Side-chain swaps in a nanobody against a putative pterin-4-alpha-carbinolamine dehydratase

A surface that combines an acidic helix, aromatic side chains and exposed backbone poses a mixed chemical problem: a binder must cover nonpolar groups without leaving polar ones stranded from water and partners. Such a site lies on the target, a putative pterin-4-alpha-carbinolamine dehydratase from Actinomycetota. Every structure and outcome here is a prediction, and none rests on a binding measurement.

Target sequence: MAWTKDGETLRRSIEAPDFPTAILIVDRVAEEAEKMNHHPDIDIRWRTLHFALTTHDAGGLTDLDYRLAERIDEIARSHGA

Starting nanobody (VHH): EVQLVESGGGVVQPGGSLRLSCAASGFTVNDYIMSWVRQAPGKGPEWVSSISPKKGLLLYADSVKGRFTISRDNSKNTLYLQMNSLRPEDTALYYCARDIVRNGLVLEDYSSQGTLVTVSS

A model of the two together, with the target as the first chain:
């Protein structure tokens, strides 16, 4: 439901209504990540998505991490998740 | 001049509730990432919750998810933490903090002095 901050990583789990919707969410997030040139780690377990956001070489969380988290939430919400 | 003034701490029994307030002046809370942090006796600071600017992305530590709710009231320029189902391990000094973006990084630049929350029978 909500994001958590785990050290220098933002984490969230999202349960989609079904597996095809989970994949659609991943595809939409991928498009956004490419536009921002900032990419999440994604773990797909059936219809549950686990996202992890960090900025590897920055020494901490960046504004891009928070912006991508907001977009992931918006995308998930628009697909029933 | 930036100021953060918290209130609402106290002693409460396990299972009880408290609401913390953090009144801000010198800046607009809606424009910054705002956080609650706690420090238990003899331990280092532990991040509790944050709310992002504008759209208000909500973030919570796993230890408080489902029990604590962060919010803000932009008309009062005030940050809140509603703490429900309190447990003895929630006992700590709680303070609010403002983060800024510096060279891309999100860093704390101001914090309040803190208000003590004690959860005990």
């Amino acid at each position: 439901m909500a994001w958590t901050k785990d050290g220098e990583t933002l984490r969230r789990s999202i349960e989609a209504p079904d597996f095809p919707t989970a994949i659609l969410i991943v595809d939409r997030v991928a498009e956004e990540a490419e536009k921002m040139n900032h990419h999440p780690d994604i773990d797909i377990r059936w219809r549950t998505l686990h996202f992890a956001l960090t900025t590897h070489d920055a020494g901490g969380l960046t504004d891009l991490d928070y912006r991508l988290a907001e977009r992931i939430d918006e995308i998930a919400r628009s697909h029933g998740a | 001049e930036v100021q953060l003034v918290e209130s609402g701490g106290g002693v409460v029994q396990p299972g009880g509730s408290l609401r913390l307030s953090c009144a801000a002046s010198g800046f607009t809370v809606n424009d910054y990432i705002m956080s609650w942090v706690r420090q238990a006796p003899g331990k280092g600071p532990e991040w509790v919750s944050s709310i992002s600017p504008k759209k208000g992305l909500l973030l919570y530590a796993d230890s408080v998810k489902g029990r604590f709710t962060i919010s803000r009231d932009n008309s009062k320029n005030t940050l809140y933490l509603q703490m429900n189902s309190l447990r003895p391990e929630d006992t700590a000094l709680y303070y609010c903090a403002r983060d800024i973006v510096r060279n891309g990084l999100v860093l704390e630049d101001y914090s309040s002095q803190g208000t003590l929350v004690t959860v005990s029978s």

Numbering is sequential along each chain and follows no antibody scheme. Each round applies swaps to the parent, the best nanobody so far.

Round 1 makes Leu58Met, at a residue that only grazes target Ala2 and Trp3. The swap is computed to be unfavorable, and the parent stays. Methionine is equally peripheral, but binder Trp47, Lys65 and Val106 lose contacts with target Thr4, Ala2 and Leu61, respectively, suggesting an indirect disturbance.

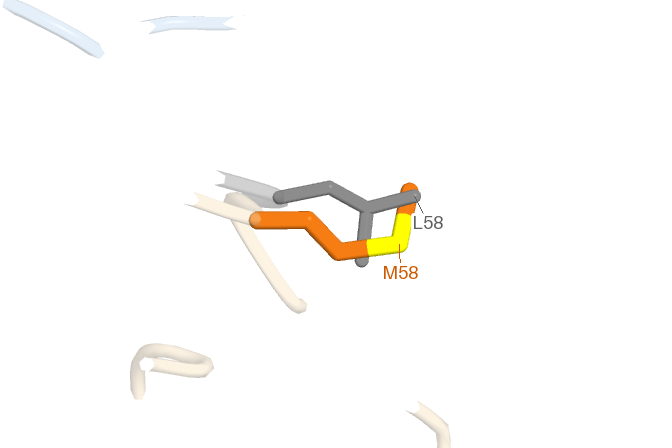
Leu58Met, with the old side chain gray and the new orange; target residues, blue in other close-ups, are too distant to draw. Here and below, any dashes link polar atoms that lie close in one sampled model; some don't hold up in repeat predictions, and the text doesn't count them.

Round 2 tries Arg102Lys, where arginine has no steady target contact. The change is computed to be favorable and is carried forward. Lysine keeps the positive charge and also finds no lasting partner, so contacts do not explain the gain.

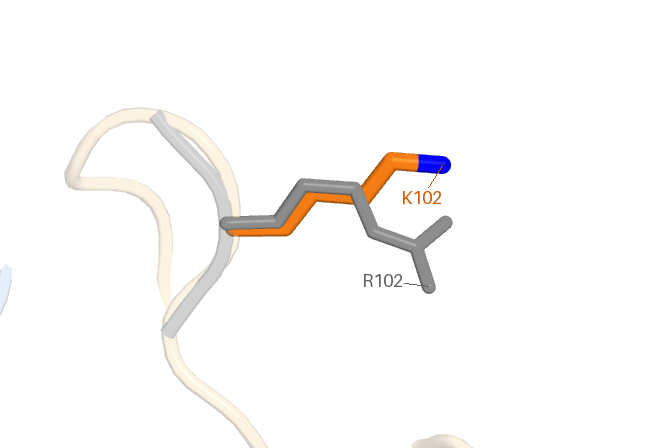
Arg102Lys, with no target residue close enough to draw.

Round 3 combines Gly104Thr and Val106Leu. The old residues form backbone-to-backbone hydrogen bonds with target Asp63 and Leu61, respectively, and the valine rests against target Leu61, Thr62 and Tyr66. The pair is computed to be strongly unfavorable and is dropped. No reliable binding arrangement emerges; either larger side chain might prevent the close approach that backbone pairing requires.

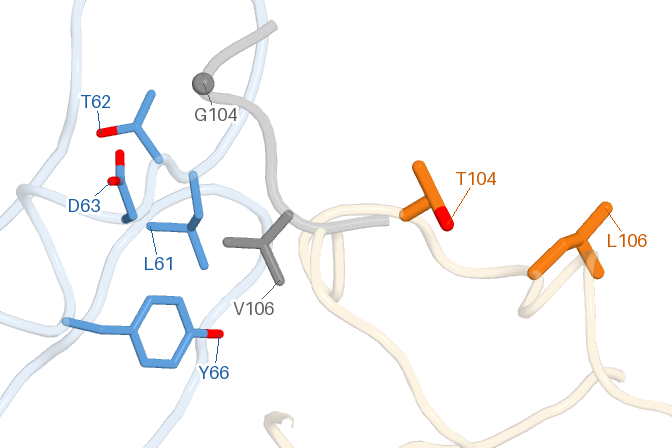
Gly104Thr and Val106Leu overlaid on the parent's pose, with target Leu61, Thr62, Asp63 and Tyr66.

Round 4 introduces Leu57Met and Leu59Phe. Binder Leu57 lies against target Trp3, Ala69, Glu70 and Asp73, and binder Leu59 against target Trp3, Leu10 and Tyr66. Computed to be very unfavorable, the combination is discarded. The nanobody cannot be placed confidently, perhaps because the patch suits leucine's shape, though neither swap is isolated.

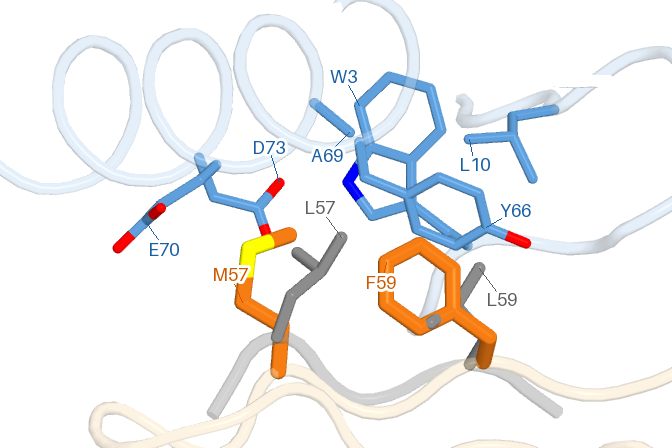
Leu57Met and Leu59Phe near target Trp3, Leu10, Tyr66 and Glu70.

Round 5 pairs Lys55Pro with Val101His. The lysine forms a salt bridge with target Glu74, and the valine touches target Asp63. Together they are computed to be highly unfavorable, leaving the parent unchanged. The binding mode becomes uncertain. Proline removes a charge and constrains the backbone, but histidine could also be responsible.

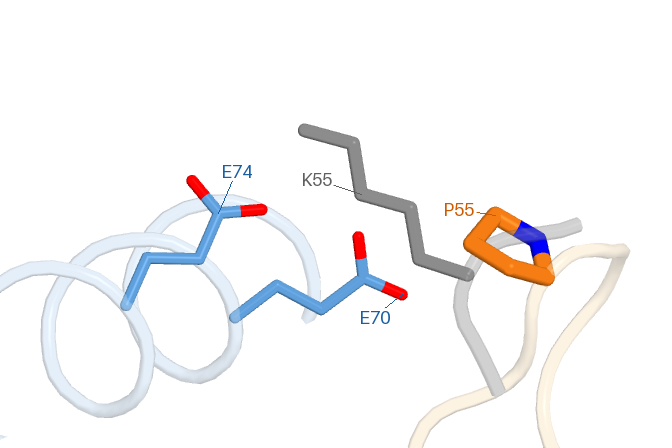
Lys55Pro beside target Glu70 and Glu74.

Round 6 repeats Leu58Met, now alongside binder Lys102; the leucine still just brushes target Ala2 and Trp3. This time the swap is computed to be strongly unfavorable and is again dropped. Methionine makes the same marginal contacts, leaving the penalty unexplained.

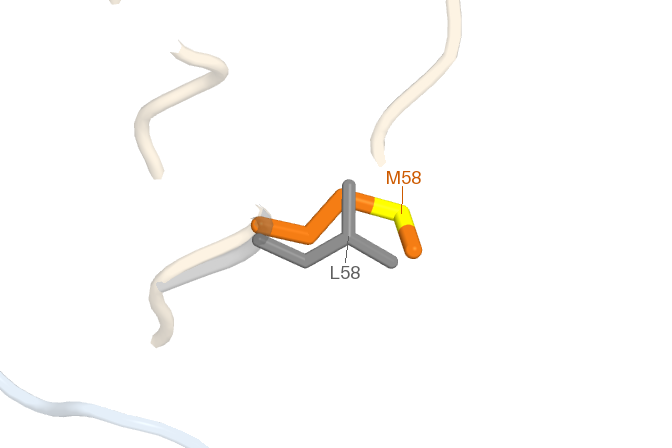
Leu58Met, with no target residue within drawing range.

Round 7 makes Pro53Gly and Lys55Arg. The proline scarcely reaches target Glu70, while the lysine leans on target Glu74 and pairs with its charge. The variant is computed to be favorable and becomes the parent. Glycine stays marginal and arginine keeps the salt bridge, although binder Ser52 loses its hydrogen bond to target Glu70 and binder Lys65 its packing against target Ala2. Added backbone freedom or arginine's broader charged group might help; their effects cannot be separated.

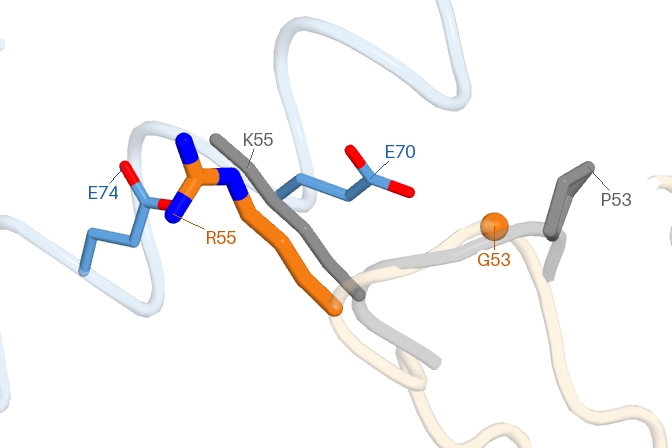
Pro53Gly and Lys55Arg with target Glu70 and Glu74.

Round 8 tests Leu59Tyr, where leucine nestles among target Trp3, Leu10 and Tyr66. The swap is computed to be very unfavorable and is set aside. No dependable complex is predicted, plausibly because a bulky ring bearing a hydroxyl fits this nonpolar patch poorly.

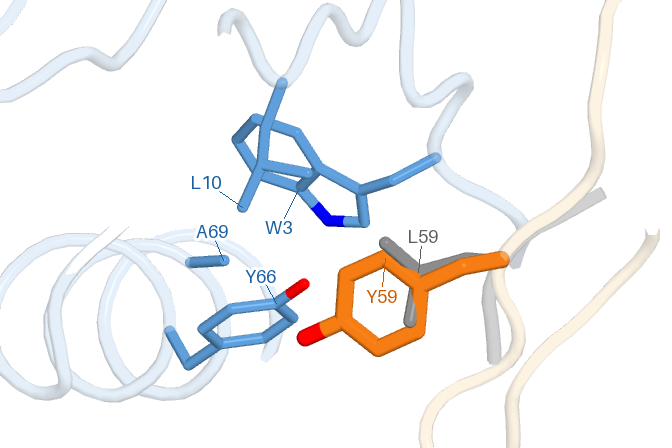
Leu59Tyr among target Trp3, Leu10, Tyr66 and Ala69.

Round 9 combines Val101Tyr and Gly104Tyr. Both old residues meet target Asp63, valine through packing and glycine through a backbone hydrogen bond. The result is computed to be strongly unfavorable, so the parent stands. Its placement is unresolved; either ring could crowd this binder loop.

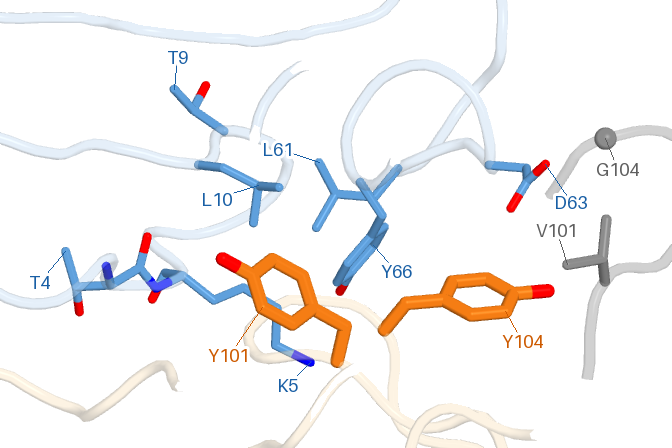
Val101Tyr and Gly104Tyr overlaid on the parent's pose, with target residues including Leu61, Asp63 and Tyr66.

Round 10 applies Arg55Tyr to the salt-bridge partner of target Glu74. It is computed to be unfavorable, and arginine stays. Tyrosine instead lies against target Tyr66 and Arg67, and binder Leu57 also reaches target Tyr66. This new packing apparently fails to repay the lost charge pair.

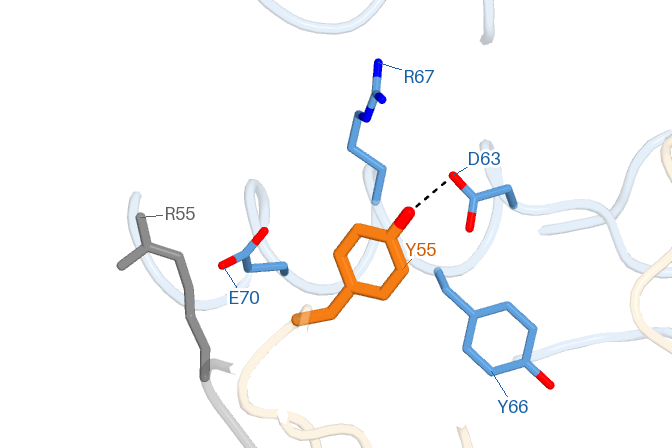
Arg55Tyr, with the parent overlaid on the new pose, near target Asp63, Tyr66, Arg67 and Glu70.

Round 11 tries Leu105Phe, where leucine covers target Ala58 and Gly60. Phenylalanine is computed to be highly unfavorable and is not kept. The model cannot seat this variant with confidence, possibly because a rigid ring follows the target loop less well.

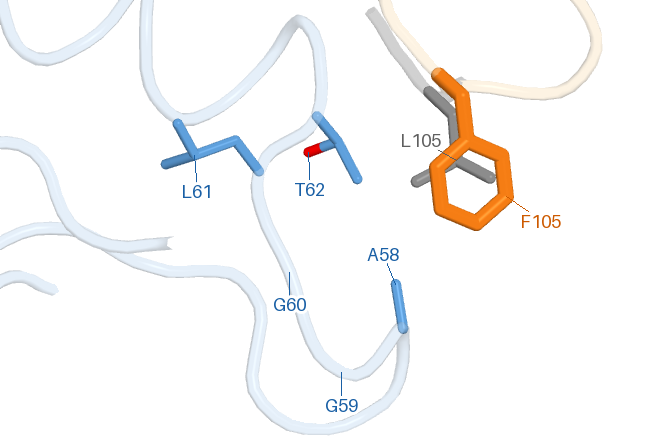
Leu105Phe beside target residues Ala58 through Thr62.

Round 12 makes Ser52Thr, at a serine in only faint contact with target Tyr66 and Glu70. Computed to be favorable, the swap enters the parent. Threonine hydrogen-bonds to target Glu70. Binder Arg55 adds a salt bridge to that glutamate, keeping its bridge to target Glu74 but not its packing there, and binder Lys65 again rests on target Ala2. Threonine's methyl group may hold the hydroxyl in a useful orientation.

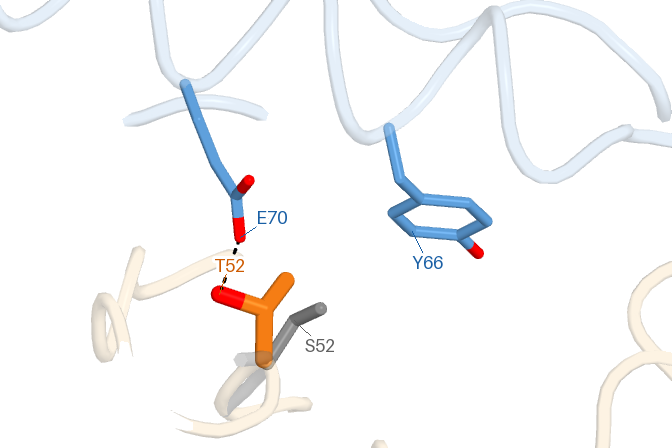
Ser52Thr with target Tyr66 and Glu70.

Round 13 revisits Leu59Tyr in this parent, whose leucine contacts target Trp3 and Tyr66. Once more it is computed to be very unfavorable and is discarded. The pose is again uncertain, suggesting that binder Thr52 does not relieve the mismatch.

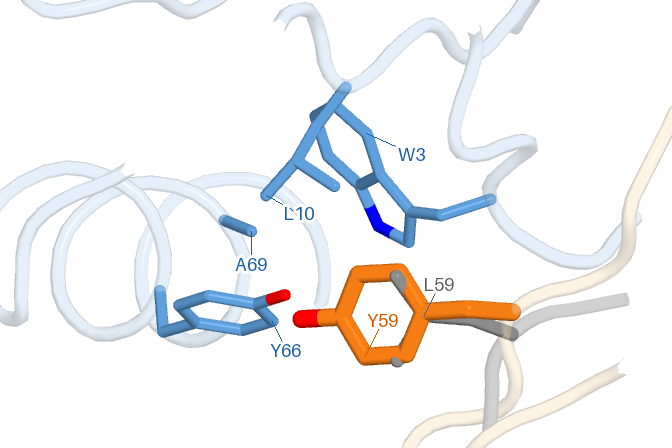
Leu59Tyr near target Trp3, Leu10, Tyr66 and Ala69.

Round 14 introduces Ile33Pro, where isoleucine sits against target Tyr66. The parent is retained, since the swap is computed to be strongly unfavorable. No trustworthy interface results. Proline may both sacrifice that packing and distort the backbone, as it lacks an amide hydrogen.

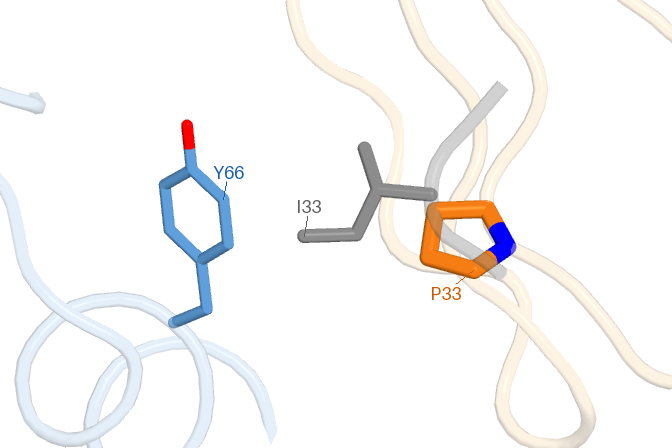
Ile33Pro beside target Tyr66.

Round 15 tests Leu59Ile, again at the contact with target Trp3 and Tyr66. The isomer is computed to be highly unfavorable and is dropped. Isoleucine keeps both contacts and adds target Thr4, Lys5 and Leu10. Binder Leu58 and Tyr60 gain backbone hydrogen bonds to target Trp3 and Lys5, respectively, while binder Trp47 and Tyr60 lose contacts with target Thr4. Branching nearer the backbone seems to shift how the chains pair, so additional contacts need not mean a better fit.

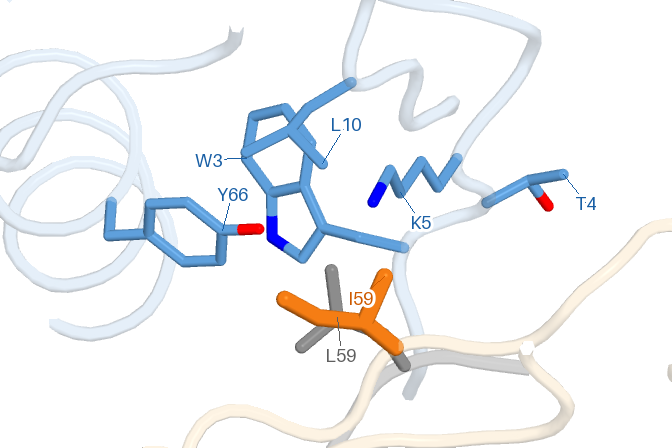
Leu59Ile with target Trp3, Thr4, Lys5, Leu10 and Tyr66.

Round 16 pairs Thr52Ser with Val101Ile. The threonine hydrogen-bonds to target Glu70, and the valine touches target Asp63. This pairing is computed to be very unfavorable, and neither swap is kept. Isoleucine preserves its contact, but target Glu70 loses both the hydrogen bond and its salt bridge with binder Arg55. Undoing round 12 probably explains part of the cost, and isoleucine may add to it.

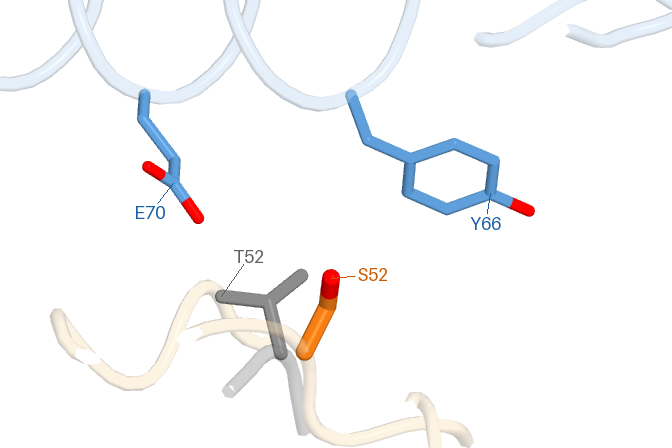
Thr52Ser near target Tyr66 and Glu70.

Round 17 combines Arg55His and Leu59Val. The arginine bridges target Glu70 and Glu74, close to the like charge of target Arg71; the leucine meets target Trp3 and Tyr66. The variant is computed to be strongly unfavorable and is rejected. Histidine touches target Glu70 and hydrogen-bonds to target Glu74, without salt bridges. Valine leaves target Tyr66, contacting target Trp3, Thr4 and Lys5, and the backbone pairing shifts as in round 15. Lost charge and altered pairing could both contribute.

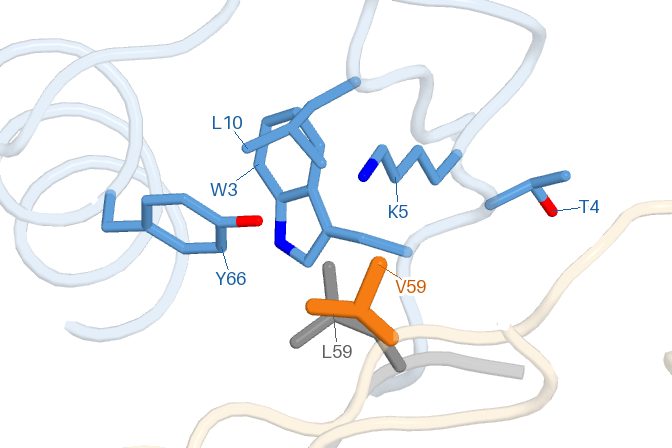
Leu59Val with target Trp3, Thr4, Lys5, Leu10 and Tyr66.

The best design is the parent established in round 12, carrying Ser52Thr, Pro53Gly, Lys55Arg and Arg102Lys. It is computed to be far more favorable than the start, with a confidently predicted interface.

Final sequence: EVQLVESGGGVVQPGGSLRLSCAASGFTVNDYIMSWVRQAPGKGPEWVSSITGKRGLLLYADSVKGRFTISRDNSKNTLYLQMNSLRPEDTALYYCARDIVKNGLVLEDYSSQGTLVTVSS

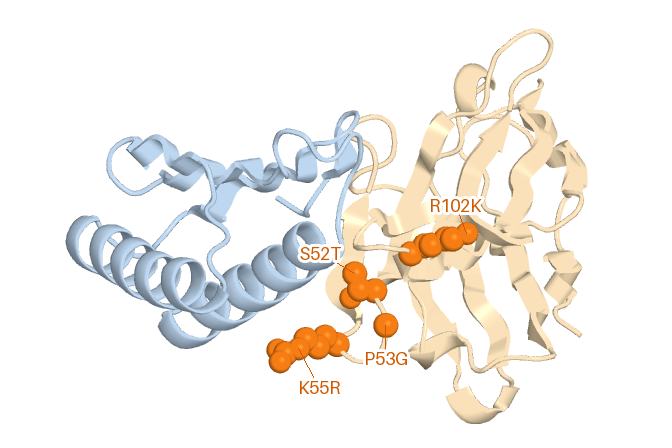
The final complex, with the target pale blue, the binder pale orange and side chains differing from the start as orange spheres.

Against the target's acidic helix, the predictions favor binder Thr52 as a hydrogen-bond donor and a long, positive side chain at binder position 55, where arginine reaches target Glu70 and Glu74. Around target Trp3 and Tyr66, they favor the aliphatic binder residues Ile33, Leu57 and especially Leu59. Binder Gly53 and Lys102 are retained without a clear contact role.

The modelled interface also relies on backbone hydrogen bonds from binder Tyr60, Gly104 and Val106 to target Trp3, Asp63 and Leu61, supported by packing from binder Trp47, Lys65, Val101 and Leu105. In the binder, the predictions argue against aromatic or beta-branched residues at 59, methionine at 58, proline at 33, phenylalanine at 105 and loss of charge at 55. They also favor keeping 101, 104 and 106 compact, although that evidence comes only from paired swaps.